The target is a PilZ domain-containing protein from Inhella. Its site combines strands with loops, and the binder is a helical miniprotein of 67 residues. All structures and outcomes here are computed, so every statement about binding is a prediction rather than a measurement.

Target sequence: MGRSAGAPRPPPPAQNGACSRESHKSMESIALREQRAHDRRPLRTQVELLLPGRPPLPMRTTDISLSGIGLLASANPPMGLRVGLRLRLPNPLSPSGPPTVFELQAVVRHSVFSRSEGAYRIGMQFQQPSDKLLVAIGNYIAG

Starting binder: SLEEVLREAREEIERHLSGQAANYAVSAIEQEFRERGEGSFRSYEEMRREIMEAAREQIEAAKRAAQ

Computed backbone of the complex, before any changes:
């Protein structure tokens, strides 16, 4: 039921040629929900990168979405490397409380050197994120 | 055994890389070959050859990225 309208210019897509879903509801409302599923918010905090047999490595984040997290790294990890992350995520619904700590798995999906930052910008995709993590990320992005 | 060859690969990597580049390369090799398992190879010699070649590829890739 949904994308019956058939023709309007899609809402502003992620420029991926588009999988915009146009529902029988307001097409703008549906596009906003899909855009929120891909929305990124800046996140400037420390996480720990976890590799078996190695001490936790503190790293800085750049941004977060429901699907993944951006990091800055001094060395270039291989594509497809799986890592653990220990993430401390602020909770805007309890701003005076401590951040919630999550341990999660992620995989390296892209890496590019940034001359302005003197570091690799690494995009990580979450692997099987828990429902609690997804709720916390959604709250962070909305808040 | 698989773990003995992985230790050799780690030592080779650590002769040529240091710091986090070495940690990434070692972890990538360990992840790949532990998932495949020792039984995926026809012989110890084949296993060792493939793992050590992969380790050298990781070393070269890390050196290219550092340039």

The target's strands contribute L49, L57, M59, A73, L81, R82 and Y120, and its loops L51, R54 and the stretch from S74 to M79. The binder approaches mainly with helix 2. Each mutant is built on and compared with the template, the best design so far.

The first mutant is Q20E+A21P+A66G. Binder Q20 rests on target L57, while A21 and A66 graze target A75 and Y120. Predicted affinity decreases sharply, and no reliable complex emerges. Proline may distort helix 2, but the swaps cannot be separated.

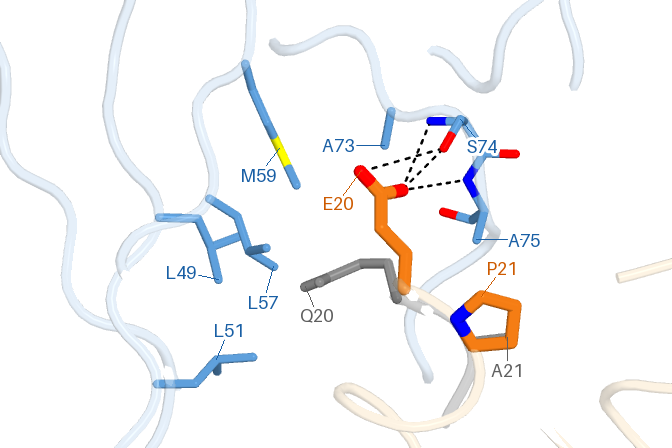
Q20E and A21P near target L57, S74 and A75, with old side chains gray, new ones orange and target residues blue. Here and below, any dashes link polar atoms that lie close in one sampled model; only those that persist from model to model count as bonds in the text.

E14L replaces a helix 1 glutamate that has no stable contact with the target. Predicted affinity is essentially unchanged. Leucine finds no lasting partner either.

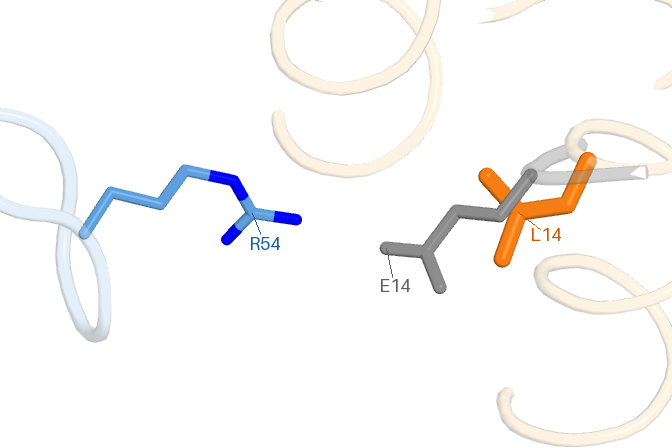
E14L beside target R54.

In Y24L+A65R, the outgoing tyrosine lies against target L51, A75, N76, P77, P78 and L81; the alanine, on helix 3, touches target N76 and hydrogen-bonds through its backbone to Y120. The pair is predicted to weaken binding greatly, leaving placement uncertain. Leucine may cover this broad patch less well than a ring.

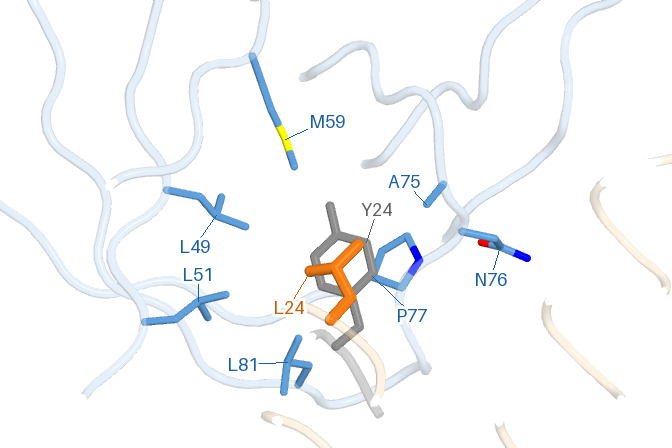
Y24L among target L51, A75, P77 and L81.

Y24R+Q31R changes that tyrosine along with a glutamine that lies against target R82 and hydrogen-bonds to its backbone. Predicted affinity decreases steeply, with no dependable binding mode. Both arginines could be costly, one bringing charge into a nonpolar patch and the other facing a like charge.

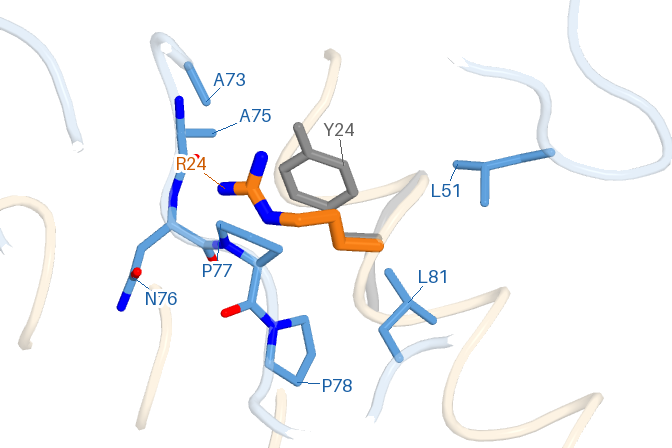
Y24R laid onto the earlier pose, near target L51, P77 and L81.

A28W+I51V alters an alanine that just reaches target P78 and L81, and an isoleucine with no lasting target contact. Predicted affinity increases, and this mutant becomes the template. W28 packs against both residues and hydrogen-bonds to the target's M79 backbone, while V51 stays out of contact. The indole probably fills space that alanine left empty, although neither swap is tested alone.

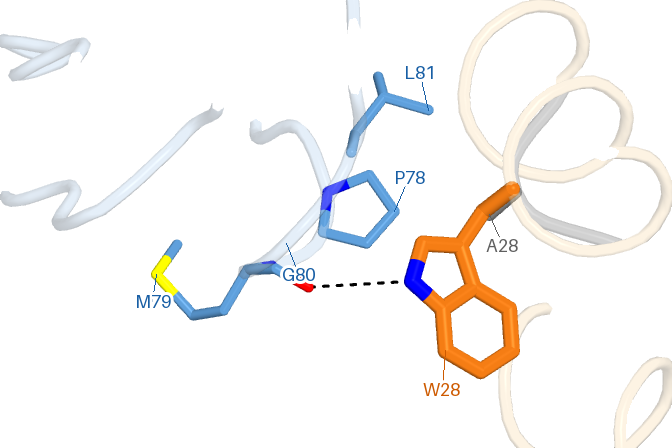
A28W beside target P78, M79, G80 and L81.

E35P removes a glutamate that forms a salt bridge with target R82. This single swap is predicted to weaken binding severely, and the binder has no convincing placement. Proline both eliminates the charge and lacks the amide hydrogen a helix needs; either could be responsible.

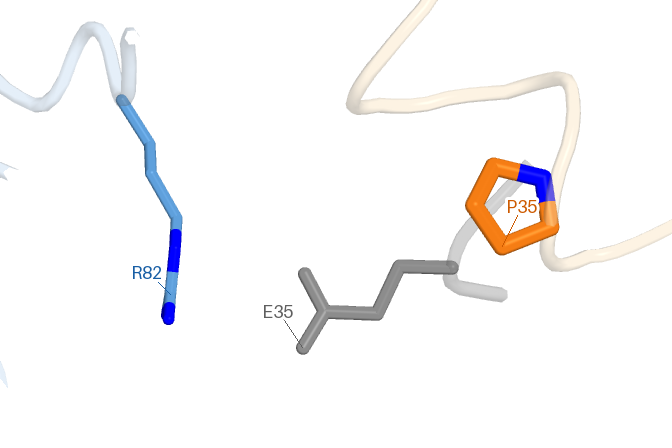
E35P beside target R82.

Q20F+Y24H+S27L replaces the binder's contacts with target L57, the patch around P77, and L51, respectively. Predicted affinity holds about level, so the template stays. The binder shifts: H24 meets target L57, M59 and A73 to A75, hydrogen-bonding to the S74 backbone, L27 covers L51 and L57, and F20 only brushes S74. Binder W28 trades target P78 for L49, M59 and an A75 backbone bond, while binder N23 loses R54. Gains and losses appear to cancel.

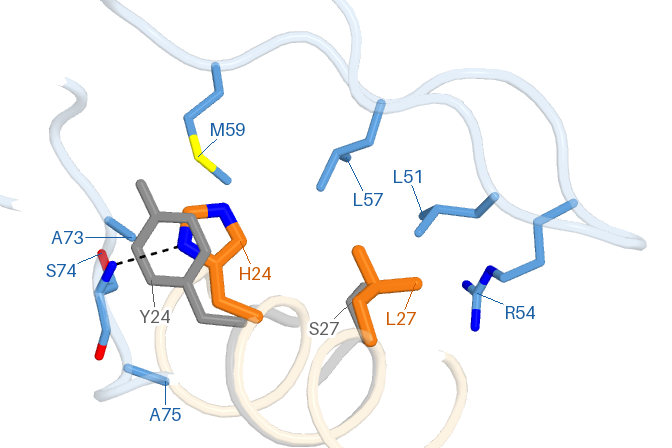
Y24H and S27L near target L51, L57, M59 and S74, with the old binder laid onto the new pose.

A65R now appears alone, replacing the alanine that contacts target N76 and Y120. Predicted affinity decreases. Arginine keeps the Y120 bond, hydrogen-bonds to the N76 backbone and spreads over P77 and P78, but binder W28 loses its M79 bond and binder Q58 leaves P78. The long side chain may disturb existing contacts. The milder loss than with Y24L+A65R hints that Y24L contributed there, though the templates differ.

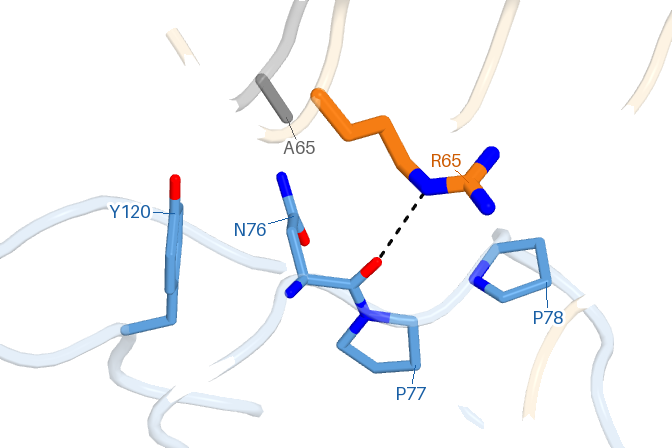
A65R against target N76, P77, P78 and Y120.

Q31Y+E35D+A65L changes both partners of target R82 and the alanine beside target N76 and Y120. A large decrease in predicted affinity follows, without a trustworthy complex. Tyrosine lacks glutamine's amide, aspartate has a shorter reach and leucine adds bulk, so any of them might contribute.

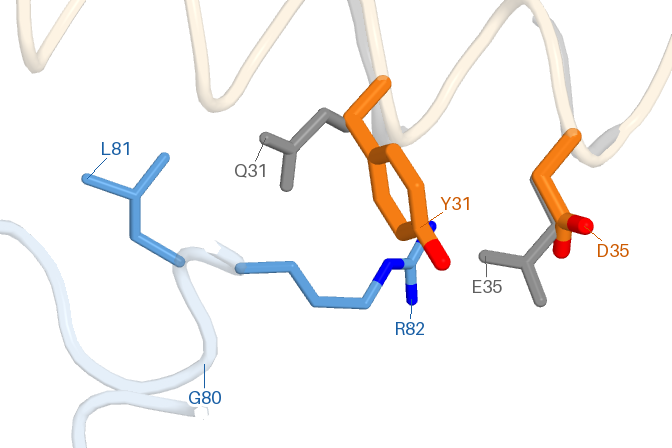
Q31Y and E35D laid onto the earlier pose, near target G80, L81 and R82.

Y24W+W28R+A65T replaces the two rings that share target P78 and L81, plus the alanine touching target N76. The combination is predicted to weaken binding. W24 packs broadly, reaching target L49 and M59 and bonding to the A75 backbone. R28 retains P78 and the M79 bond but loses L81, and T65 keeps only the Y120 bond. Packing on target L51 and L57 also lapses, so scattered losses may outweigh the larger ring.

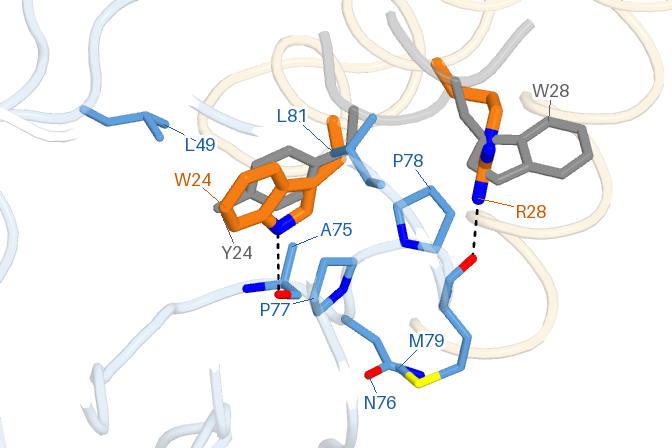
Y24W and W28R around target A75, P78, M79 and L81.

E14N+Q31S alters a glutamate that, in the present template, forms a salt bridge with target R54, and the glutamine bonded to the target's R82 backbone. Predicted affinity decreases markedly, and the binder's position is unresolved. Asparagine is uncharged and serine probably too short, so two polar anchors may fail together.

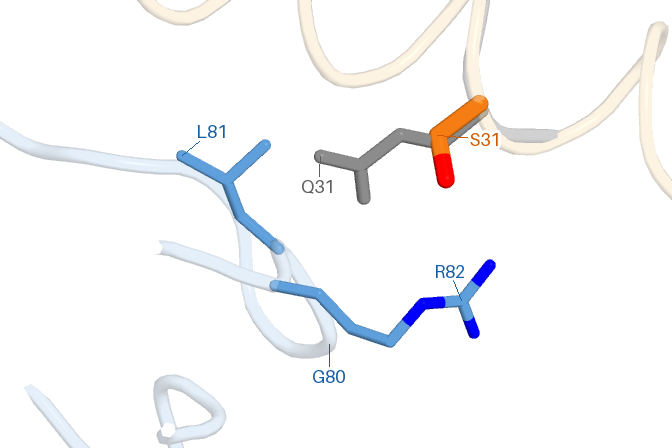
Q31S laid onto the earlier pose, near target G80, L81 and R82.

Y24Q+E35Y exchanges the ring on the target's nonpolar patch and the acid paired with target R82. Binding is predicted to weaken drastically, and no credible arrangement is found. The likely costs are lost aromatic packing and a lost salt bridge, in unknown proportion.

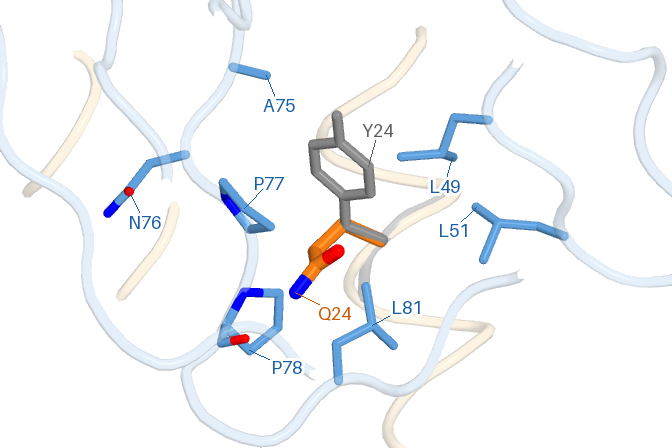
Y24Q laid onto the earlier pose, among target L51, A75, P77 and L81.

E14M changes only the glutamate paired with target R54. Predicted affinity decreases. Methionine makes no persistent contact, and the binder moves: its N23 leaves target R54 for L57, and its Y24 reaches L57 and the P58 backbone. The salt bridge probably steadies this pose, which would explain why E14L cost little in a design lacking that bridge.

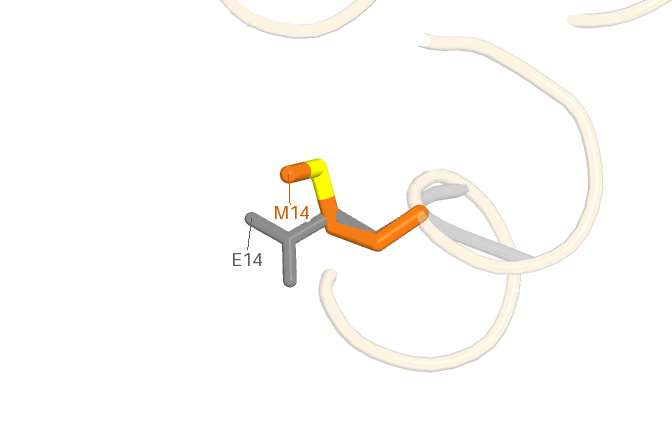
E14M, with the old binder laid onto the new pose.

R10Q+Y24F+E32R removes the hydroxyl from the ring lying against target L51, L81 and A75 to P78, and changes two residues without stable target contacts. The mutant is predicted to strengthen binding and takes over as template. F24 sits against target L49, A73, A75, P77 and L81, and binder Q20 gains hydrogen bonds to the side chain and backbone of S74, although W28 loses its M79 bond. Q10 skims target R54, and R32 remains free. A wholly nonpolar ring may settle better here, but less positive charge near R54 could also help.

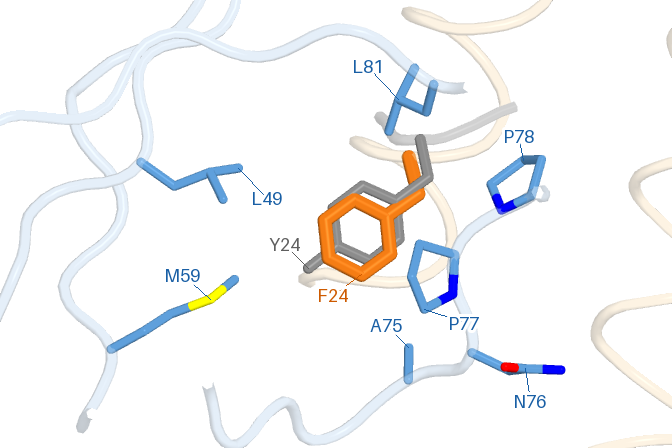
Y24F among target L49, M59, A75, P77 and L81.

N23A trims an asparagine that touches and hydrogen-bonds to target R54. Predicted affinity increases, and the swap is carried forward. Alanine still packs against R54, and binder Q20 gains contact with target M59, while binder V26 loses R54. The hydrogen bond seems dispensable; alanine's preference for helices or a closer fit may more than repay it.

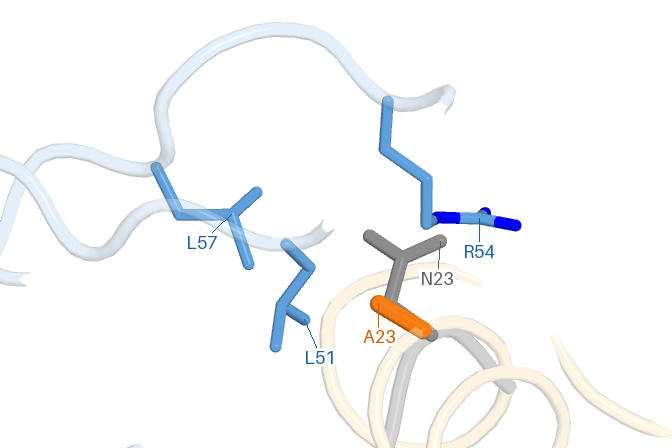
N23A near target L51, R54 and L57.

F24A+A65G strips the ring from target L49, M59, A73, A75, P77 and L81, and changes the alanine whose backbone bonds to target Y120. The pair is predicted to weaken binding greatly. The binder slides, leaving A24 and G65 with only glancing contacts and breaking the salt bridge from its E14 to target R54. An emptied hydrophobic patch is the likeliest cause, though glycine may also loosen helix 3.

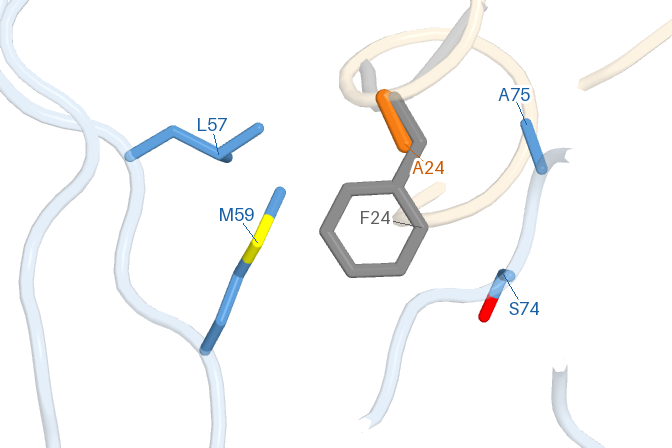
F24A near target L57, M59, S74 and A75, with the old binder laid onto the new pose.

The best design carries R10Q+N23A+Y24F+A28W+E32R+I51V. It has a confidently modelled interface and much higher predicted affinity than the starting binder.

Final binder: SLEEVLREAQEEIERHLSGQAAAFAVSWIEQRFRERGEGSFRSYEEMRREVMEAAREQIEAAKRAAQ

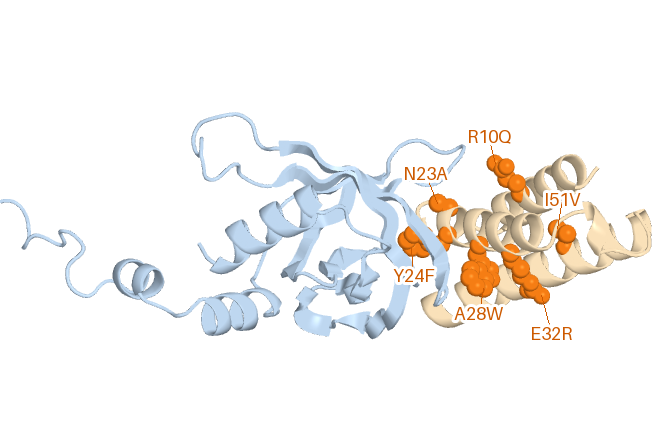
The final complex, with the target pale blue, the binder pale orange and side chains that differ from the start as orange spheres.

The predictions favor an aromatic centre on helix 2: phenylalanine at binder position 24, against target L49, M59, A73, A75, P77 and L81, and tryptophan at 28, over P78, G80 and L81. Around it they favor binder E14 and a small A23 at target R54, Q31 and E35 at target R82, Q20 at target S74, and alanine at 65, with its backbone bonded to target Y120. They disfavor proline in helix 2, non-aromatic residues at 24, arginine at 65 and loss of either salt bridge. Many of these preferences rest on combined swaps, so the evidence is most direct for binder positions 14, 23, 35 and 65.